The target is a dual specificity protein phosphatase family protein from Betaproteobacteria, or possibly one domain of it, and the binder is a nanobody.

Target sequence: MSLKTVIFMGRIEAEAEPARSDWAVISLSEWGSETAKLKDGWYAVLRQEFHDIDQEMPDEPYVLFSEDQAREMIRFVETVEANGIDGILVHCRAGISRSAAVAKWIAGRYDLPFPEGYSLYNKHVFRVLLSAENL

Starting nanobody sequence: QVQLVESGGGLVQAGGSLRLSCAASGFTSGFYQIHWYRQAPGKEREWVAAITSLSDETHYADSVKGRFTISRDNAKNTVYLQMNSLKPEDTAVYYCNVNEQSLSRPWKSYWGQGTQVTVSS

Predicted structure:
């Protein structure tokens, strides 16, 4: 049992964080936005792009978090855990919604601490992760 | 040990303004999200606003957007909630909340004791 901690934060905070070779990063950006400039030296970095929305917007060109992205993320987390890393840092732009949903899923999966009563996580992202982990 | 002390509550007429303060001390390290919550009598606690530690990005519940402003003064380790155009529905105990984390320790969540805001019609 190697994974001990999951944290979530905003992009600016993640870019400022000194890298740790025993930690992995899940880096979330909005579609078409510049990627986060993370320090060198993290164990591994998964980068994905999707908008911070909870539902389809028929008249807008938004990109929702997909099942394929969820499966890729789940494989990443499982691989990182199997290789004995201590923690995962998840970030999005603000560190409030998308990154919190991913961190909540990881914390539930591996019985890790998560902020008590935190309800601001992106419900769609969390729901898709829960659905995909059974496939 | 993180300690949080809210102040600035009181009685105000509808349409009035109040500024709440949350003085924080005892932070060690890591990244913190600072939140305001409120709880009206007989209701569940609801989230009001949040500010991030480095970017100063702000987020608001729909019910307070355009009326409330969260801000921080890092030199004083204090977060503010400016509440304008107050309505009787804003009557509640207001709590500040800090979630402290570090890469080597699990999350810790801290709550203040609350400050009463009463908006009379």
């Amino acid at each position: 049992m190697s994974l001990k901690t999951v944290i979530f934060m905003g992009r600016i905070e993640a870019e400022a964080e000194p890298a740790r070779s025993d930690w992995a990063v899940i880096s979330l950006s909005e579609w078409g936005s510049e990627t986060a400039k993370l320090k060198d030296g993290w164990y591994a970095v998964l980068r994905q792009e999707f908008h911070d929305i909870d539902q389809e917007m028929p008249d807008e060109p938004y990109v929702l978090f997909s099942e394929d992205q969820a499966r890729e993320m789940i494989r990443f987390v499982e691989t990182v855990e199997a290789n004995g890393i201590d923690g995962i840092l998840v970030h999005c732009r603000a560190g409030i919604s998308r990154s919190a949903a991913v961190a909540k899923w990881i914390a539930g999966r591996y019985d890790l601490p998560f902020p008590e009563g935190y309800s601001l996580y992106n419900k769609h992202v969390f729901r898709v992760l829960l659905s995909a982990e059974n496939l | 040990q993180v300690q949080l002390v809210e102040s600035g509550g009181g009685l105000v007429q509808a349409g009035g303004s109040l500024r709440l303060s949350c003085a924080a001390s005892g932070f060690t390290s890591g990244f913190y999200q600072i939140h305001w919550y409120r709880q009206a009598p007989g209701k569940e606690r609801e989230w009001v606003a949040a500010i991030t530690s480095l970017s100063d990005e702000t987020h608001y519940a729909d019910s307070v957007k355009g009326r409330f402003t969260i801000s921080r003064d890092n030199a004083k380790n204090t977060v503010y909630l400016q509440m304008n155009s107050l309505k009787p529905e804003d009557t509640a105990v207001y709590y500040c909340n800090v979630n402290e984390q570090s890469l080597s320790r699990p999350w810790k969540s801290y709550w203040g004791q609350g400050t009463q805001v009463t908006v009379s019609s």

The site on the target includes a strand (Ile7 to Met9), a helix (Ile12 and Glu13), nearby Glu17, Arg20, Trp23 and Trp42, and two loops (Arg93 to Ile96 and Pro113 to Leu120). Numbering runs sequentially along each chain and follows no antibody scheme.

All structures and binding outcomes here are computed, not measured. Each trial makes substitutions in the best nanobody so far, called the baseline, and is compared with it.

## Trial 1: CDR1 and CDR3

Changing Gln33 to Tyr, Gln101 to Leu and Leu103 to Gly makes the design rank far worse. In the baseline, both glutamines hydrogen-bond to the target backbone, at Gly95 and Phe8 respectively, while Leu103 lies against target Ile7, Glu17, Arg20, Trp23 and Trp42. The variant cannot be placed reliably, perhaps because three anchors change at once.

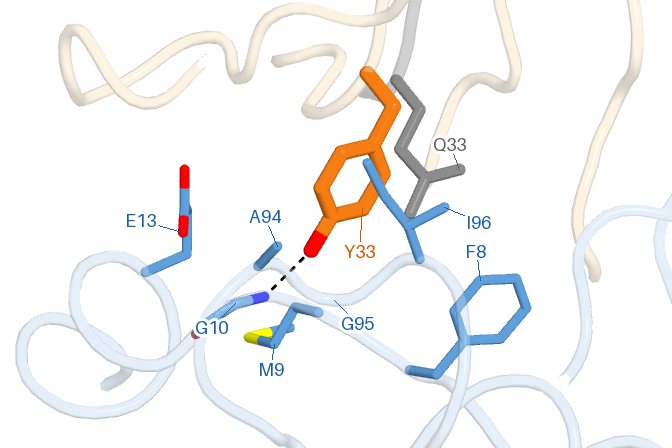
Gln33 to Tyr near target Gly95 and Ile96, with the old side chain gray, the new one orange and target residues blue. The close-ups each come from a single predicted structure, whose polar contacts are dashed; a bond that most other predictions lack is treated as absent in the text.

## Trial 2: Four polar or flexible side chains

With Phe31 to Arg, Thr52 to Met, Leu54 to Asn and Leu103 to Gln, computed binding goes down. Arg31 gains a salt bridge to target Glu17, and Met52 reaches target Ile96. However, position 54 loses its backbone hydrogen bond with target Glu13, and Gln103 gains hydrogen bonds but leaves target Ile7 and Trp42. The additions apparently fail to repay the losses.

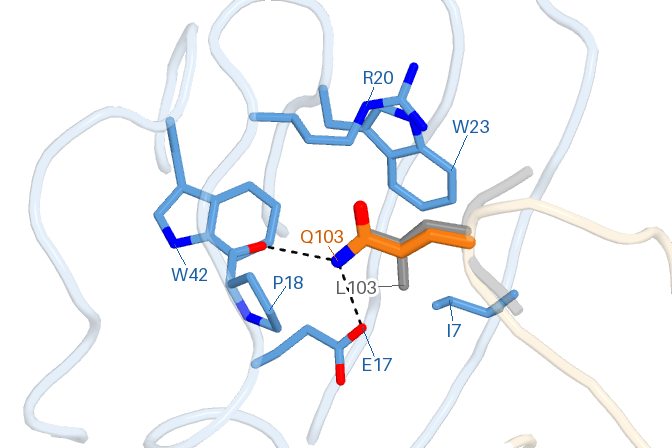
Leu103 to Gln among target Ile7, Glu17, Arg20, Trp23 and Trp42.

## Trial 3: Positions 31, 50, 54 and 99

Phe31 to Asp, Ala50 to Lys, Leu54 to Arg and Asn99 to Tyr are together predicted to weaken binding greatly. No dependable pose emerges. Asp31 would put negative charge near target Glu13, and Lys50 positive charge near hydrophobic target Ile96, but either explanation is conjecture.

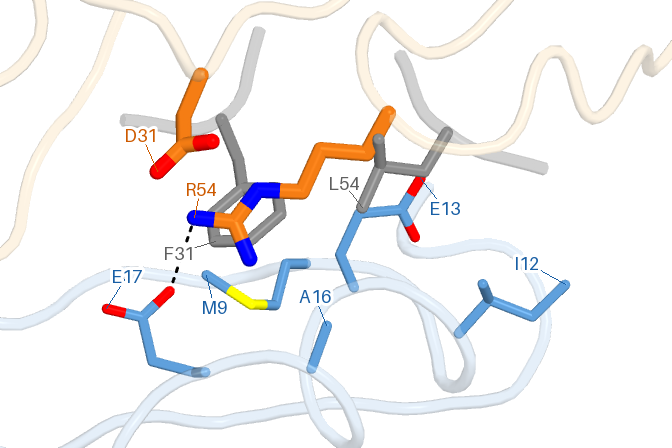
Leu54 to Arg and Phe31 to Asp near target Met9, Ile12, Glu13 and Glu17.

## Trial 4: Larger residues in CDR2

The modelled interaction gets weaker with Ala50 to Trp and Ser53 to Arg. Trp50 covers target Ala94 and Ile96, but the binder's His59 loses its hold on Ile96, suggesting that the ring displaces an existing contact. Arg53, despite its opposite charge, only grazes target Glu13.

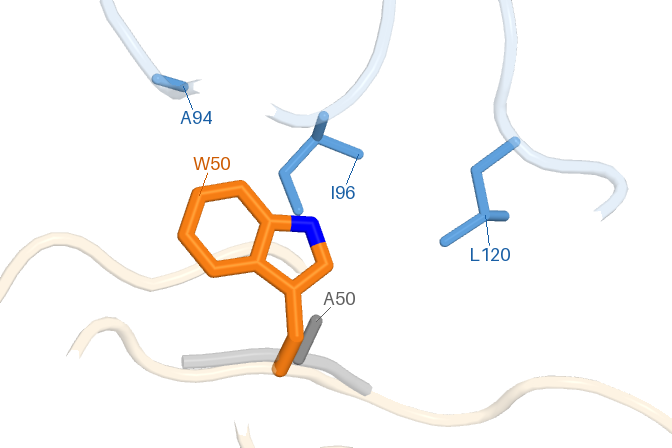
Ala50 to Trp beside target Ala94, Ile96 and Leu120.

## Trial 5: Positions 33, 52 and 107

A design carrying Gln33 to Ser, Thr52 to His and Trp107 to Phe ranks worse. Short Ser33 no longer reaches target Gly95 or Ile96. Phe107 keeps target Phe8 and Pro115 but gives up Ile7 and Phe114, and it lacks a ring NH to bond with the backbone of target Val6. His52 adds a hydrogen bond to the backbone of target Ala94, seemingly too little to compensate.

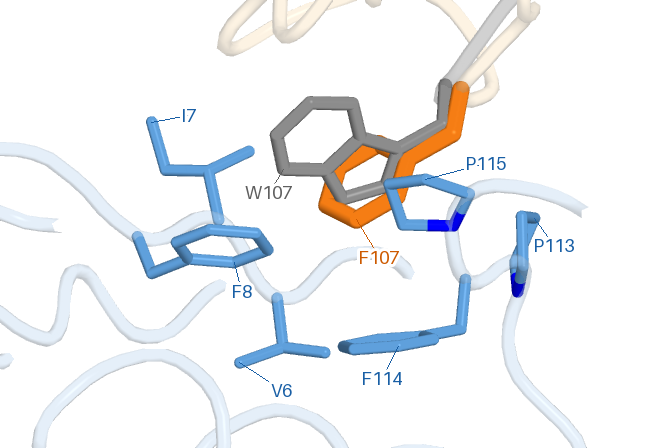
Trp107 to Phe near target Val6, Phe8, Phe114 and Pro115.

## Trial 6: Two serines

When the substitutions are Ser55 to Glu and Ser102 to Arg, computed binding drops sharply. The original Ser55 sits against target Ile12 and Glu13, while Ser102 brushes target Thr5 and Ile7. Crowding or charge repulsion is plausible, but the variant's position is too uncertain to tell.

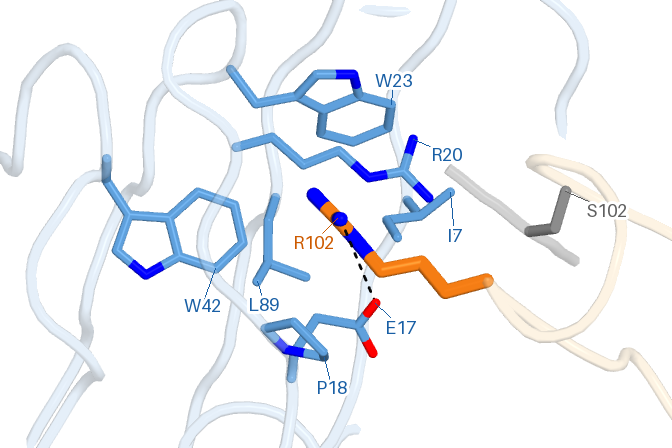
Ser102 to Arg near target Ile7, Glu17, Arg20 and Trp23.

## Trial 7: Positions 103 and 104

Leu103 to Glu with Ser104 to Gln ranks about level with the baseline. Glu103 exchanges broad packing for a salt bridge to target Arg20, retaining Trp23, while Gln104 finds no lasting partner. The binder's Tyr32 also engages target Met9, Glu13 and Glu17 as Phe31 releases Met9. Gains and losses appear to balance, and the baseline stays.

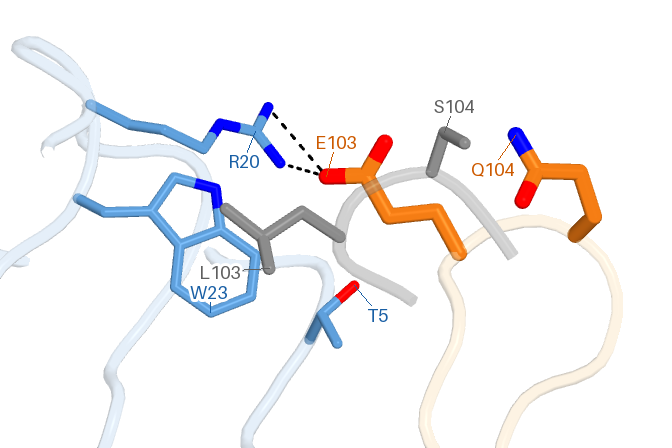
Leu103 to Glu and Ser104 to Gln near target Arg20 and Trp23, with the old binder laid onto the new pose.

## Trial 8: All three CDRs

Combining Phe31 to Lys, Glu57 to Asp, Ser104 to Ile and Trp107 to Tyr is predicted to weaken binding. Lys31 forms a salt bridge with target Glu17, and Tyr107 hydrogen-bonds to the backbone of target Val6 and Phe8. The shorter Asp57 keeps the salt bridge to target Arg93 but loses Ala94. With so much gained, the contacts do not readily explain the decline.

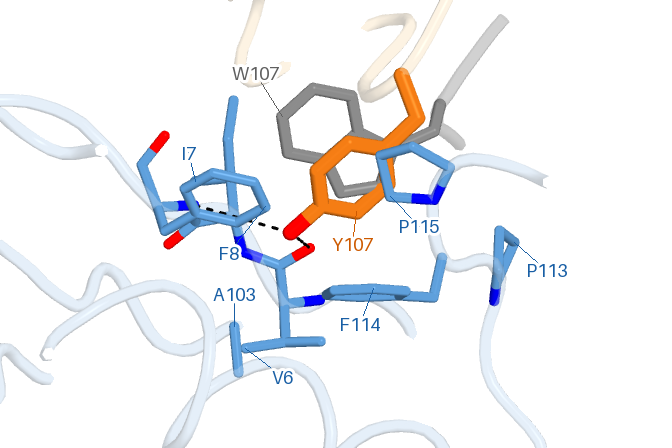
Trp107 to Tyr among target Val6, Phe8, Pro113 and Pro115.

## Trial 9: Positions 31, 52, 54 and 102

Computed binding is essentially unchanged by Phe31 to Tyr, Thr52 to Val, Leu54 to Gln and Ser102 to Asp. Tyr31 preserves aromatic packing against target Met9 and Glu13, and Val52 and Asp102 remain marginal. Gln54 loses the backbone hydrogen bond with target Glu13, so that bond seems dispensable here. The baseline is retained.

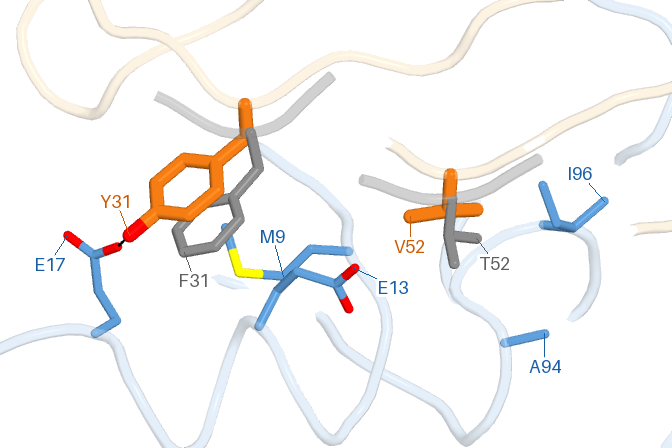
Phe31 to Tyr and Thr52 to Val near target Met9, Glu13 and Ile96.

## Trial 10: Positions 31, 105 and 106

After Phe31 to Leu, Arg105 to Asp and Pro106 to His, the design ranks worse. Contacts change little: Leu31 still meets target Met9 and Glu13, and His106 still meets target Pro113. Losing an aromatic surface or proline's rigidity could matter, as could the charge reversal, but the cause is unresolved.

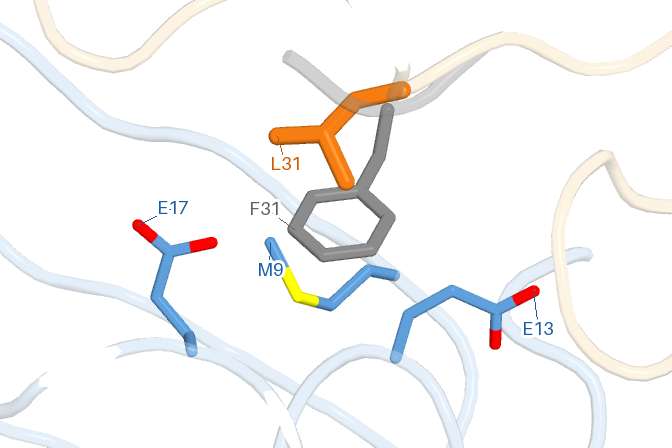
Phe31 to Leu beside target Met9, Glu13 and Glu17.

## Trial 11: Two phenylalanines

Leu54 to Phe and Ser55 to Phe make the modelled interaction weaker. The rings rest on target Glu13 and Ile12, but both backbone hydrogen bonds with Glu13 disappear, as does the bond from the binder's Trp107 to target Val6. New contacts with target Gly117 and Tyr118 suggest that the binder shifts to accommodate the bulk.

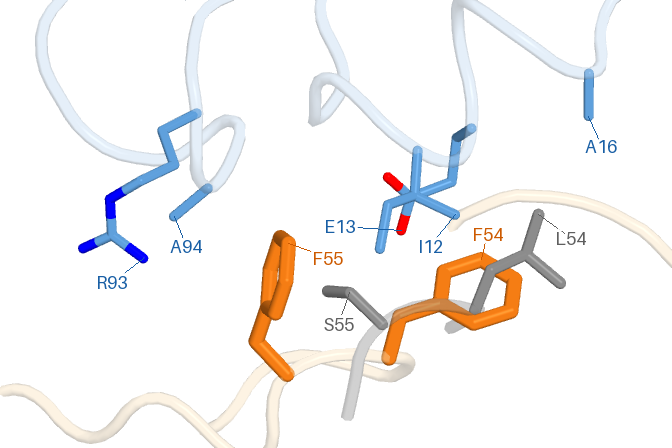
Ser55 to Phe and Leu54 to Phe beside target Ile12 and Glu13.

## Trial 12: Positions 31, 99, 101 and 103

The set Phe31 to Leu, Asn99 to His, Gln101 to Tyr and Leu103 to Ala ranks far worse. The complex has no trustworthy model. As in trial 1, Gln101 is replaced while position 103 shrinks, which suggests that this pair helps secure CDR3 beside the target strand.

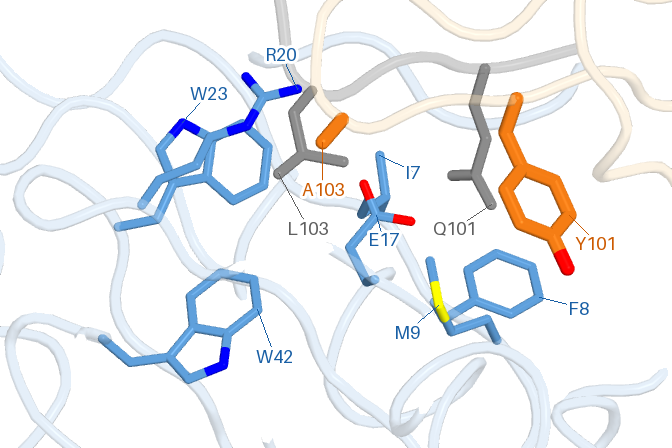
Leu103 to Ala and Gln101 to Tyr near target Ile7, Phe8, Trp23 and Trp42.

## Trial 13: A set with two prolines

With Thr52 to Asn, Leu54 to Phe, Glu57 to Pro and Ser109 to Pro, computed binding goes down. Pro57 touches target Arg93 and Ala94 but cannot form a salt bridge. Hydrogen bonds from binder positions 54 and 107 also vanish, although Ser53 gains one to target Glu13. The lost bonds or a constrained backbone may be responsible.

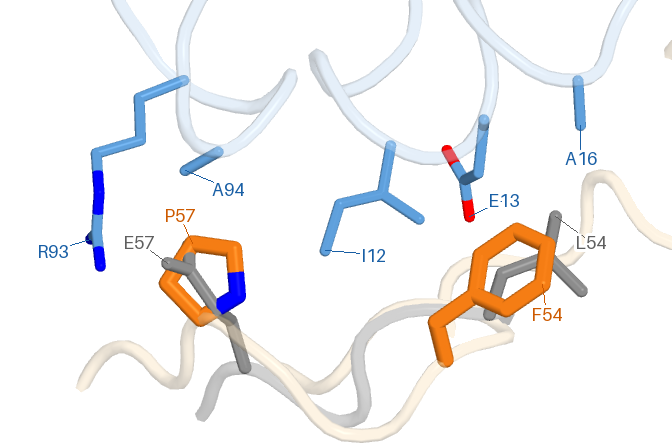
Leu54 to Phe and Glu57 to Pro near target Ile12, Glu13, Arg93 and Ala94.

## Trial 14: Positions 33, 53, 57 and 109

Gln33 to Trp, Ser53 to Arg, Glu57 to Gln and Ser109 to Lys are predicted to weaken binding severely. No convincing pose is found. Trp33 may be too bulky beside target Gly95, and neutral Gln57 cannot keep the salt bridge to target Arg93, though neither effect is isolated.

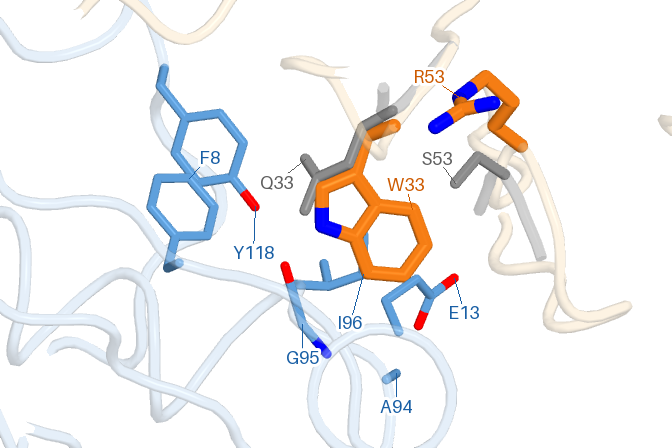
Gln33 to Trp and Ser53 to Arg near target Glu13, Gly95 and Ile96, with the variant laid onto the earlier design's pose.

## Trial 15: CDR2 and CDR3

A design carrying Thr52 to Val, Glu57 to Tyr, Trp107 to Phe and Lys108 to Arg ranks better. Tyr57 replaces the salt bridge with a hydrogen bond and packing against target Arg93, while keeping Ala94. Val52 now meets target Ile96, and the binder's Phe31, Ser53 and Gln101 gain contacts. Phe107 makes fewer than tryptophan, and Arg108 has no steady partner.

Val52 and Phe107 appear earlier in designs that do not improve, making Tyr57 a plausible but unproven contributor. All four substitutions enter the baseline.

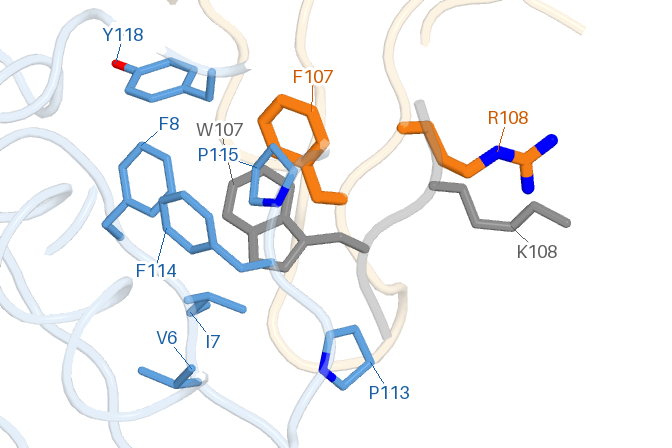
Trp107 to Phe and Lys108 to Arg near target Phe8, Phe114 and Pro115.

## Trial 16: Positions 53, 54 and 104

The modelled interaction gets stronger with Ser53 to Tyr, Leu54 to Ser and Ser104 to Leu. Tyr53 gives up a hydrogen bond to target Glu13, but Ser54 bonds with that residue, its small hydroxyl suiting a carboxylate. Packing on target Ile12 is lost, and Leu104 only skims target Arg20. The contacts do not fully explain the gain. All three are carried forward.

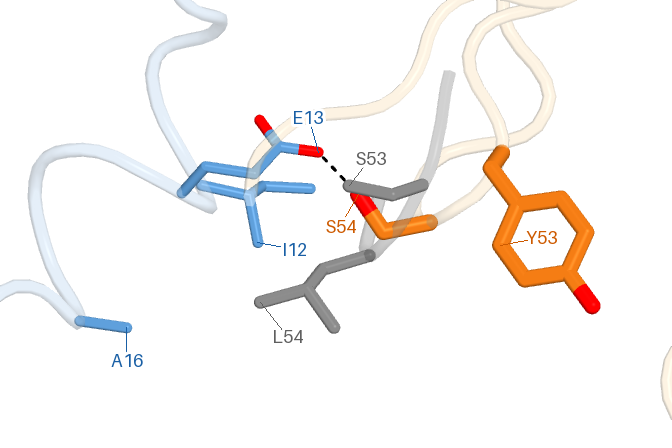
Leu54 to Ser and Ser53 to Tyr beside target Ile12 and Glu13.

## Trial 17: Positions 56 and 107

Asp56 to Gly and Phe107 to Ile are together predicted to strengthen binding. Ile107 trades target Phe114 for Pro113 while keeping Pro115, a nonpolar setting suited to its branched side chain. Position 56 has no steady contact either way, but glycine may relax CDR2, where His59 now reaches target Leu120. Both substitutions join the baseline.

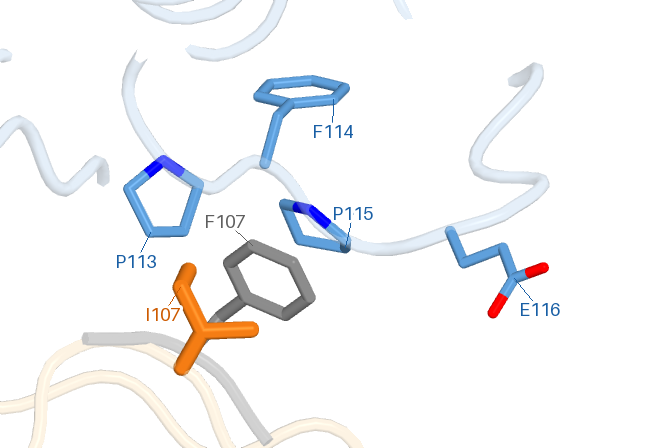
Phe107 to Ile beside target Pro113, Phe114 and Pro115.

## Trial 18: Three positions in CDR2

With Val52 to Phe, Ser54 to Thr and Ser55 to Gly, computed binding falls steeply. Phe52 spreads onto target Gly95, while the binder's Phe31 and Gln33 lose their contacts there, suggesting displacement. Thr54 loses the hydrogen bond to target Glu13 despite retaining a hydroxyl. The baseline stands.

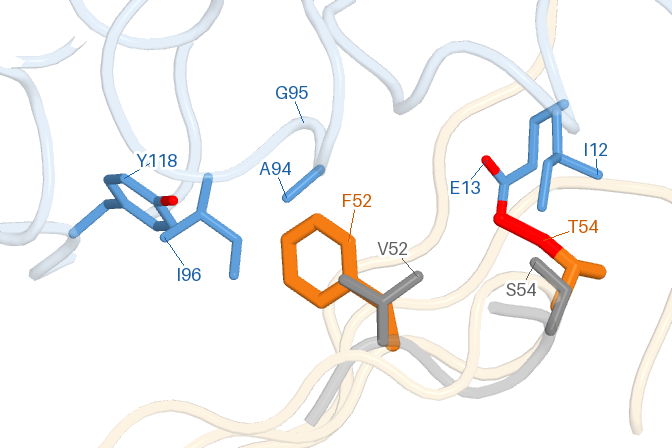
Val52 to Phe and Ser54 to Thr near target Glu13, Gly95 and Ile96.

## What the target favors

The best design is that of trial 17, which ranks far better than the start and has a confidently predicted interface. Its substituted residues are Val52, Tyr53, Ser54, Gly56, Tyr57, Leu104, Ile107 and Arg108.

Final sequence: QVQLVESGGGLVQAGGSLRLSCAASGFTSGFYQIHWYRQAPGKEREWVAAIVYSSGYTHYADSVKGRFTISRDNAKNTVYLQMNSLKPEDTAVYYCNVNEQSLLRPIRSYWGQGTQVTVSS

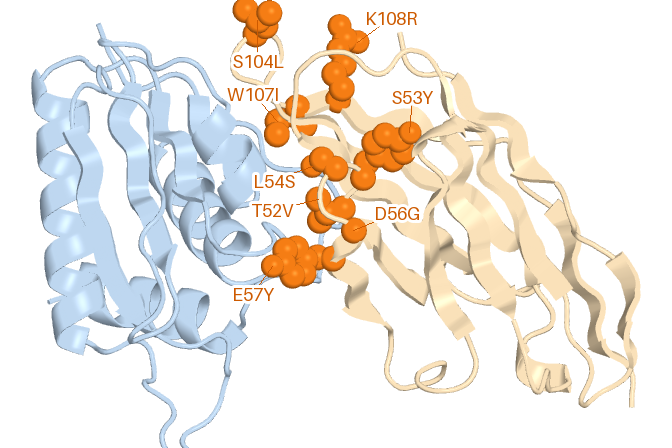
The final complex, with the target pale blue, the binder pale orange and side chains that differ from the start as orange spheres.

The predictions favor keeping the binder's original anchors. An aromatic residue at 31 covers target Met9 and Glu13, Gln33 and Gln101 hydrogen-bond to the target backbone at Gly95 and Phe8, and Leu103 occupies the patch around target Trp23 and Trp42, although glutamate is tolerated there in one combination. His35, Trp47 and His59 gather around target Leu120.

Around these anchors, the predictions favor compact hydrophobic residues at 52 and 107, facing target Ile96 and the Pro113 and Pro115 pair, serine at 54 for target Glu13, and tyrosine at 57 against target Arg93. They disfavor designs that put bulky rings at binder positions 33, 50, 52, 54 or 55, replace Gln101 while shrinking Leu103, or place a charge at 31. Because every trial combines substitutions, these preferences are inferences from groups of changes.